# Designing a minibinder against an Rrf2 family regulator

The target was a bacterial transcriptional regulator of the Rrf2 family.

Target sequence: MLSKKAKYGLMAVFRLAKEYGKQPMLIVELAEQENIPRKFLEIILLELKNEGILISKMGKGGGYTLAKAPAKIKIGQVVRALDGPLAPIPCVSKTAYQPCEECVSERTCNIRLIMKQVREATTTILDSTSLADASKAKFSLSRL

The starting binder had 65 residues, forming two helices joined by a loop.

Starting sequence: GNDDEDEERRQFFEQTLEDLKEQYRNLERRYRRSDDPEDKEEYRAVLRWLERQMRTLRQALRDLQ

Here is the predicted structure of the unmutated complex.
Amino acid sequence: MLSKKAKYGLMAVFRLAKEYGKQPMLIVELAEQENIPRKFLEIILLELKNEGILISKMGKGGGYTLAKAPAKIKIGQVVRALDGPLAPIPCVSKTAYQPCEECVSERTCNIRLIMKQVREATTTILDSTSLADASKAKFSLSRL
Amino acid sequence: GNDDEDEERRQFFEQTLEDLKEQYRNLERRYRRSDDPEDKEEYRAVLRWLERQMRTLRQALRDLQ
């Protein structure tokens, strides 16, 4: 499940993709346009900058822009930067890990194996979809 | 005003950093107790990600000063 932070981050980078090639966007501007709480957005943008997805211009007339063209940035890069490695169930969760008592001594648990395949399929979709693809007005995954 | 917003931001960043520290400690204990190499590698990847998250929050806090 996508975290609120990653959802906000994707909303922000979709807006930045849409405005790519224009003036850098200020945090206040981006927060207002996408209805994102500023304190969340500040951390999100700094994280994405530190991961090389965004660059910032300091001072007056500054703000944020994508570090590369939207077609060169995959959704999966953004999600992993903000949420880390994917983990579809608690016993493989990266941040809310809870051991499954039924599976603790058995590493061939069918539930874990199935959910790891779900993780792989999700990663394939996220890493084959660019910010350019997702920012189009009529974006669709119907061919899947 | 600006001072009120900066204090609210600072408190939010500090609370988030403390939450991340707790998550790091909990996951580190899980890492130490696990004997499954695949699980340990996944835990290690998340621990590295948490370290980057904490570094970013420390940077944000410095920038407020």
């Amino acid at each position: 499940m996508l975290s609120k932070k990653a959802k906000y981050g994707l909303m922000a980078v979709f807006r930045l993709a849409k405005e790519y090639g224009k003036q850098p966007m200020l945090i206040v501007e981006l927060a207002e346009q996408e209805n994102i709480p500023r304190k969340f957005l500040e951390i999100i943008l700094l994280e994405l900058k530190n991961e090389g997805i965004l660059i910032s211009k300091m001072g007056k007339g500054g703000g944020y822009t994508l570090a590369k063209a939207p077609a060169k940035i995959k959704i999966g890069q953004v999600v992993r930067a903000l949420d880390g490695p994917l983990a579809p169930i608690p016993c493989v969760s990266k941040t809310a890990y809870q051991p499954c008592e039924e599976c603790v001594s058995e590493r061939t648990c069918n539930i874990r194996l199935i959910m790891k395949q779900v993780r792989e399929a999700t990663t394939t979709i996220l890493d084959s979809t660019s910010l350019a693809d997702a920012s189009k007005a009529k974006f669709s995954l119907s061919r899947l | 005003g600006n001072d009120d917003e900066d204090e609210e931001r600072r408190q939010f960043f500090e609370q988030t950093l403390e939450d991340l520290k707790e998550q790091y400690r909990n996951l580190e204990r899980r890492y130490r107790r696990s004997d499954d190499p695949e699980d340990k590698e996944e835990y290690r990847a998340v621990l590295r990600w948490l370290e980057r998250q904490m570094r970013t929050l420390r940077q944000a806090l410095r920038d407020l000063q």

The site included a helical stretch of the target from K39 to E51, a loop-rich stretch from A81 to P99, and the basic residues R112 and R119. All structures and binding changes here were computed by a structure prediction model, not measured. Each round made replacements in the working design, the best binder so far, and was compared with it.

## The second helix at target E47

In round 1, under Q23L/E38Y/T56L, the predicted interface became far weaker. Binder T56 had rested against target L46 and E47 and hydrogen-bonded to N50, while binder Q23 and E38 only grazed the target. Leucine cannot make that bond, but the variant could not be placed reliably, leaving the cause open.

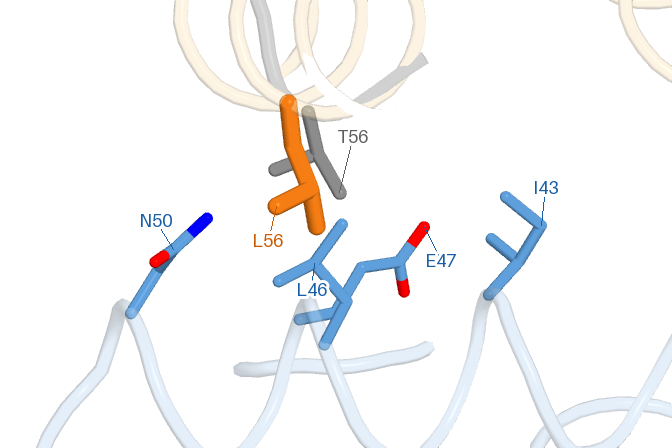
T56L, overlaid on the earlier pose near target L46, E47 and N50, with the old side chain gray, the new one orange and target residues blue. These views use one predicted model apiece and draw its polar contacts as dashes; a bond that most other predictions lack is treated as absent in the text.

In round 2, with E5M/E38V/Q53V in place, predicted binding was far weaker, again without a dependable pose. Of the replaced residues, only Q53 had made firm contacts, hydrogen-bonding to target K5 and E47. Valine lacks a polar group, making it a plausible suspect.

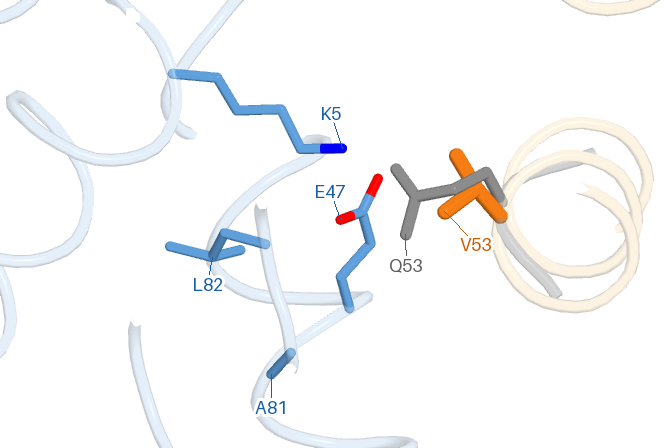
Q53V near target K5 and E47.

## The first helix and its surroundings

In round 3, the binder bearing F13W was predicted to stick better and became the working design. Tryptophan kept phenylalanine's packing against target E42 and I43 and added a hydrogen bond to the K39 backbone, which binder R9 now also touched as it packed on that residue. The indole NH, a donor that phenylalanine lacks, probably explained the gain.

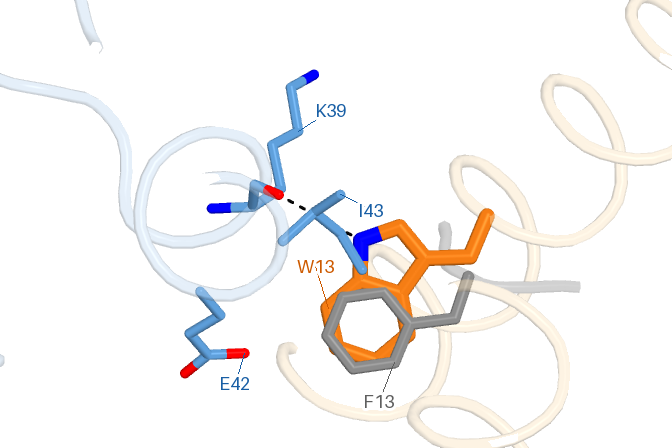
F13W beside target K39, E42 and I43.

In round 4, incorporating L27T/S34P/Q53N sharply reduced predicted affinity. Binder position 27 lost its packing on target Y97, and the shorter N53 lost the hydrogen bond to target K5. Position 34 had no steady contact either way. The pose also shifted, pulling binder W13 off target I43, so several losses may have contributed.

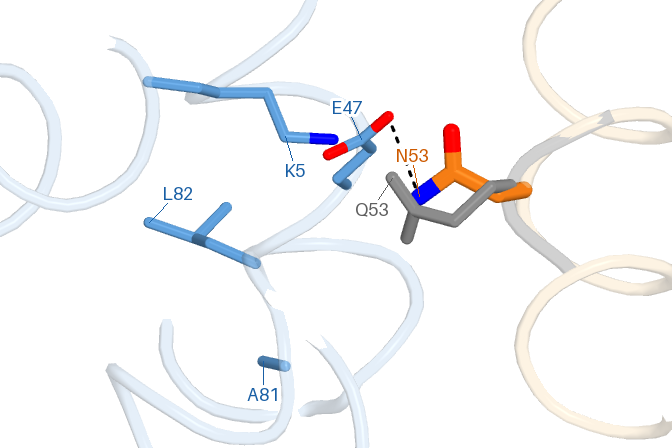
Q53N near target K5 and E47.

## The connecting loop and second helix

Round 5 tried D35E/D36N/V46K, and the predicted result was neutral. Binder K46 kept valine's contact with target P85 and hydrogen-bonded to the D83 backbone, while the loop replacements made glancing contacts at most. Neighbouring contacts came and went, and the extra bond brought no net benefit.

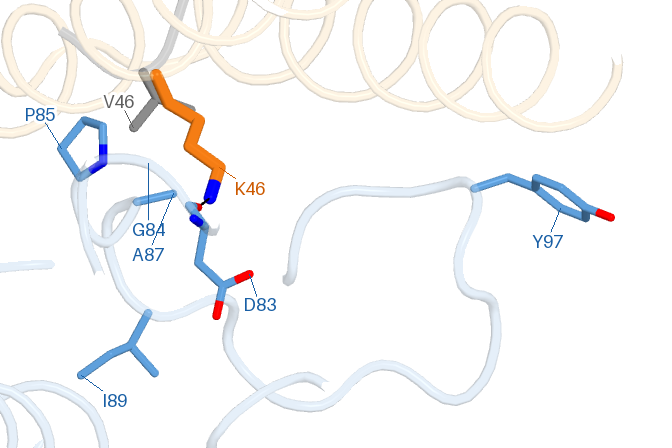
V46K near target D83 and P85.

In round 6, for E42K/Y43L/L57V, predicted binding was far lower. The charge reversal at binder 42 broke a salt bridge with target R119, binder 43 moved from target I89 to Y97, and the smaller V57 nearly lost target I43. The pose shifted, and binder D39 lost its salt bridge with R112. Lysine may have suited this basic patch poorly.

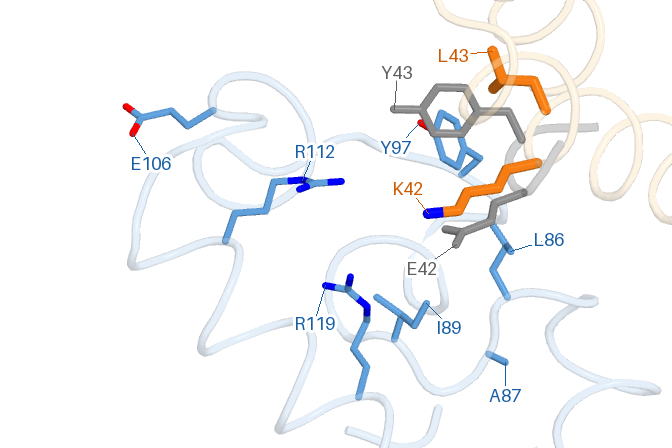
E42K/Y43L near target L86, I89, Y97 and R119.

In round 7, under T56V, the modelled interface became neither stronger nor weaker, so threonine stayed. The similarly sized valine gave up the hydrogen bond to target N50 but added I43 to its packing on L46 and E47. That bond therefore seemed dispensable.

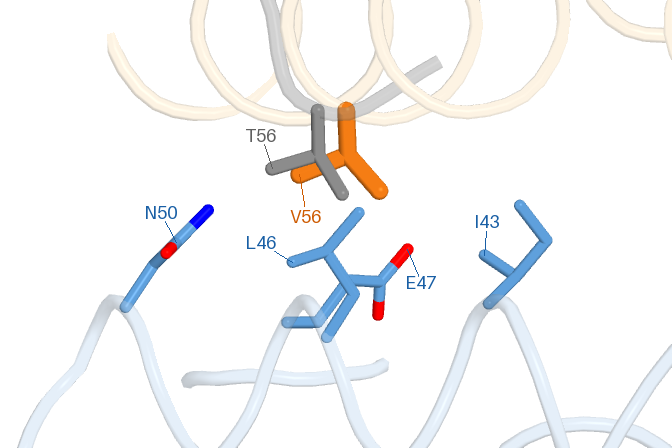
T56V among target I43, L46, E47 and N50.

In round 8, with E42S/Q53L in place, predicted binding was far weaker, and no trustworthy pose emerged. Serine could not maintain the salt bridge to target R119, nor leucine the hydrogen bond to target K5. Either loss could have mattered.

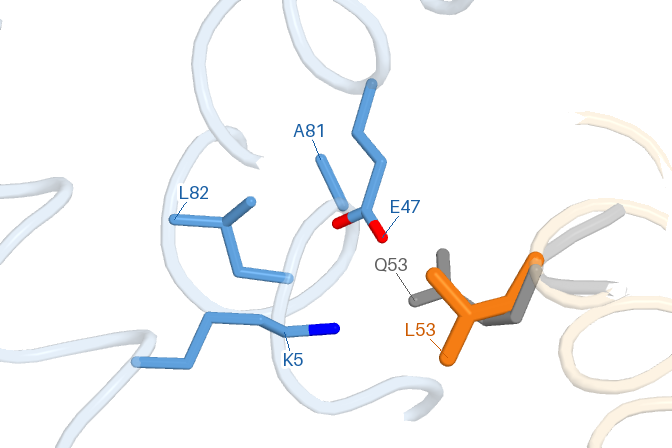
Q53L, overlaid on the earlier pose near target K5 and E47.

In round 9, the binder bearing D36E/E42Q/Q53F was predicted to stick far worse, and its placement was also uncertain. D36 had no steady contact to lose, but Q42 removed the charge facing target R119, and F53 put a bulky nonpolar ring where glutamine had bonded to target K5.

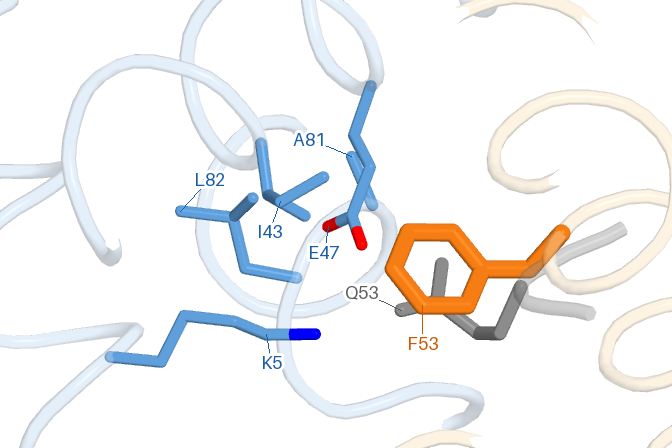
Q53F, overlaid on the earlier pose near target K5 and E47.

## The target's P85 to K94 stretch and its flanks

In round 10, incorporating E42Y/V46T/Q59E boosted predicted affinity, and all three were carried forward. Binder Y42 gave up the R119 salt bridge to lie across target P85 through P88, V92 and S93, hydrogen-bonding to the K94 backbone. Binder E38 took over R119 and also paired with K116. Binder T46 moved from P85 to K94, and E59 bonded to target N50. The ring's broad fit was the likeliest contributor, though it was never tested alone.

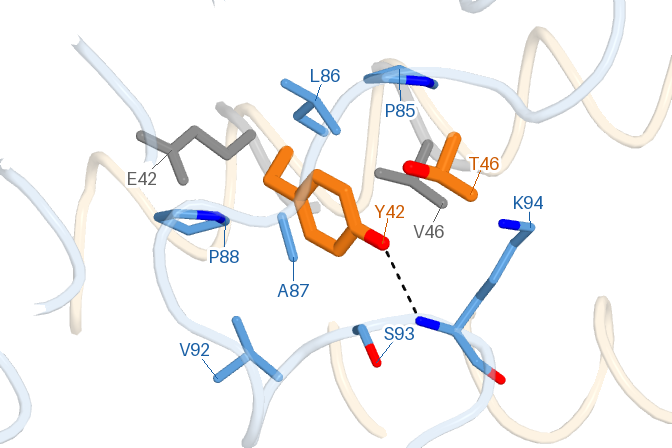
E42Y/V46T against target P85 through P88 and V92 through K94.

Round 11 tried W13F/Q53T/T56V, and the prediction was worse. Binder F13 could not bond to the target K39 backbone, T53 lost glutamine's bonds to K5 and the A81 backbone, and neither V56 nor E59 bonded to N50. Undoing round 3 probably accounted for part of the decline.

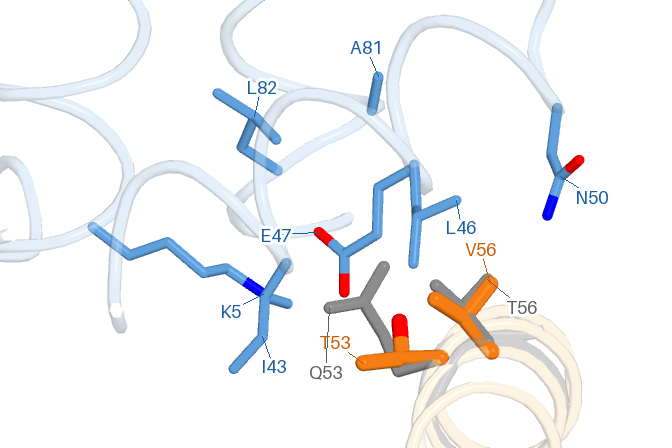
Q53T/T56V near target K5, L46, E47 and N50.

In round 12, for R30V/R33K/D39E, predicted binding was steady. Binder position 30 lost its bond to the target S93 backbone and its packing on Q98, position 33 lost a faint contact with E101, and position 39 lost the R112 salt bridge. The contacts did not explain why this cost so little.

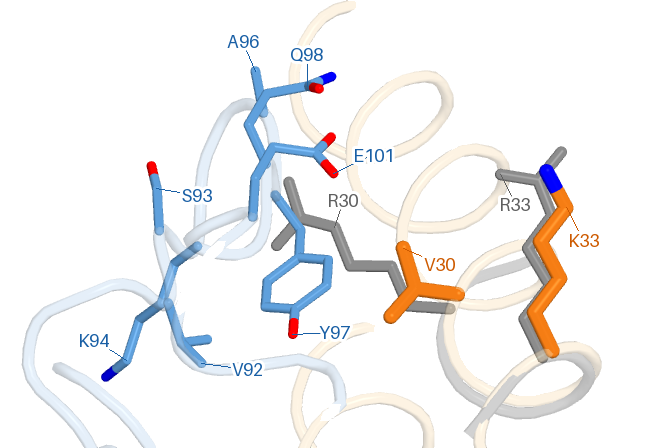
R30V/R33K near target S93, Y97, Q98 and E101.

In round 13, under W13F/W49H/T56V, the predicted interface became far weaker. Binder W49 had covered target L82 through P85 and K94, bonding to the R80 and A81 backbones. The smaller histidine found other backbone partners but no longer reached P85 or K94. As in round 11, F13 and V56 lacked their predecessors' hydrogen bonds, so the steeper fall suggested that the large ring at 49 mattered.

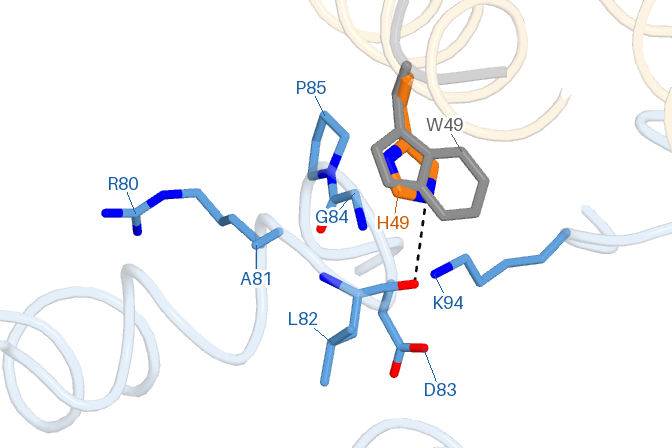
W49H beside target R80 through P85 and K94.

## The second helix along target I43 to E47

In round 14, with T56V/A60L in place, predicted binding was stronger, and both joined the working design. Binder A60 had only brushed target I43 and L46, whereas leucine packed against both and against target E42. V56 again traded its N50 bond for I43. Since T56V alone had been neutral in an earlier design, the added nonpolar bulk at 60 probably drove the gain.

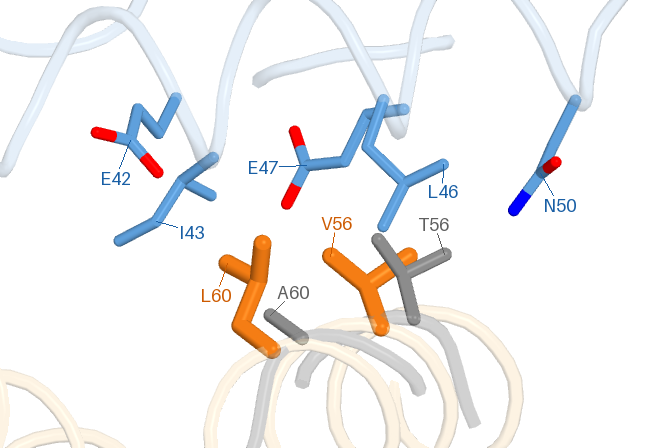
T56V/A60L against target E42, I43, L46 and E47.

In round 15, the binder bearing E59Q was predicted to stick about as well as the working design, which kept E59. Both side chains packed on target L46, suggesting that charge mattered little here.

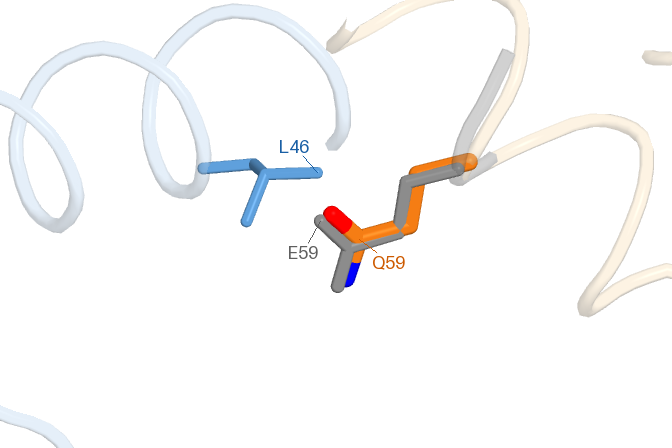
E59Q beside target L46.

In round 16, incorporating E22R/L27V/Q53S boosted predicted affinity, and all three were kept. Binder position 22 had no steady contact before or after, and position 27 switched from target Y97 to K94. S53 lost the K5 bond but hydrogen-bonded to target E47. The N53 and T53 variants had bonded to neither, so keeping a polar anchor may have mattered, although the gain could not be assigned to one replacement.

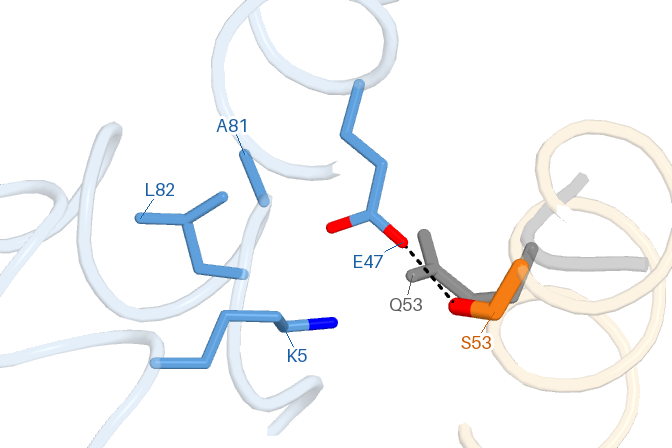
Q53S near target K5 and E47.

## The whole interface

The best design carried F13W/E22R/L27V/E42Y/V46T/Q53S/T56V/Q59E/A60L. It had a confidently modelled interface and was predicted to bind far better than the start.

Final sequence: GNDDEDEERRQFWEQTLEDLKRQYRNVERRYRRSDDPEDKEYYRATLRWLERSMRVLRELLRDLQ

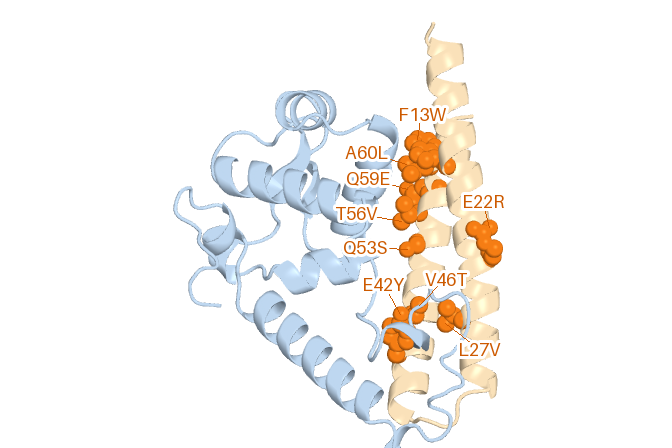
The final complex, with the target pale blue, the binder pale orange and side chains that differ from the start as orange spheres.

The predictions favored large aromatic side chains that both pack and hydrogen-bond to the target backbone: binder W13 at K39, Y42 across the P85 to K94 stretch, and W49 over A81 to G84. They also favored nonpolar packing on target I43 and L46, with leucine at binder 57 and 60 and either valine or threonine at 56. Position 53 fared best with a polar side chain able to bond to target K5 or E47. Acidic binder residues at 36, 38 and 39 complemented target R112, K116 and R119, though the bridge from 39 appeared expendable.

The predictions argued against smaller rings at 13 and 49, nonpolar residues at 53, and lysine, serine or glutamine at 42. Most of that evidence came from combined replacements, so these warnings are inferences.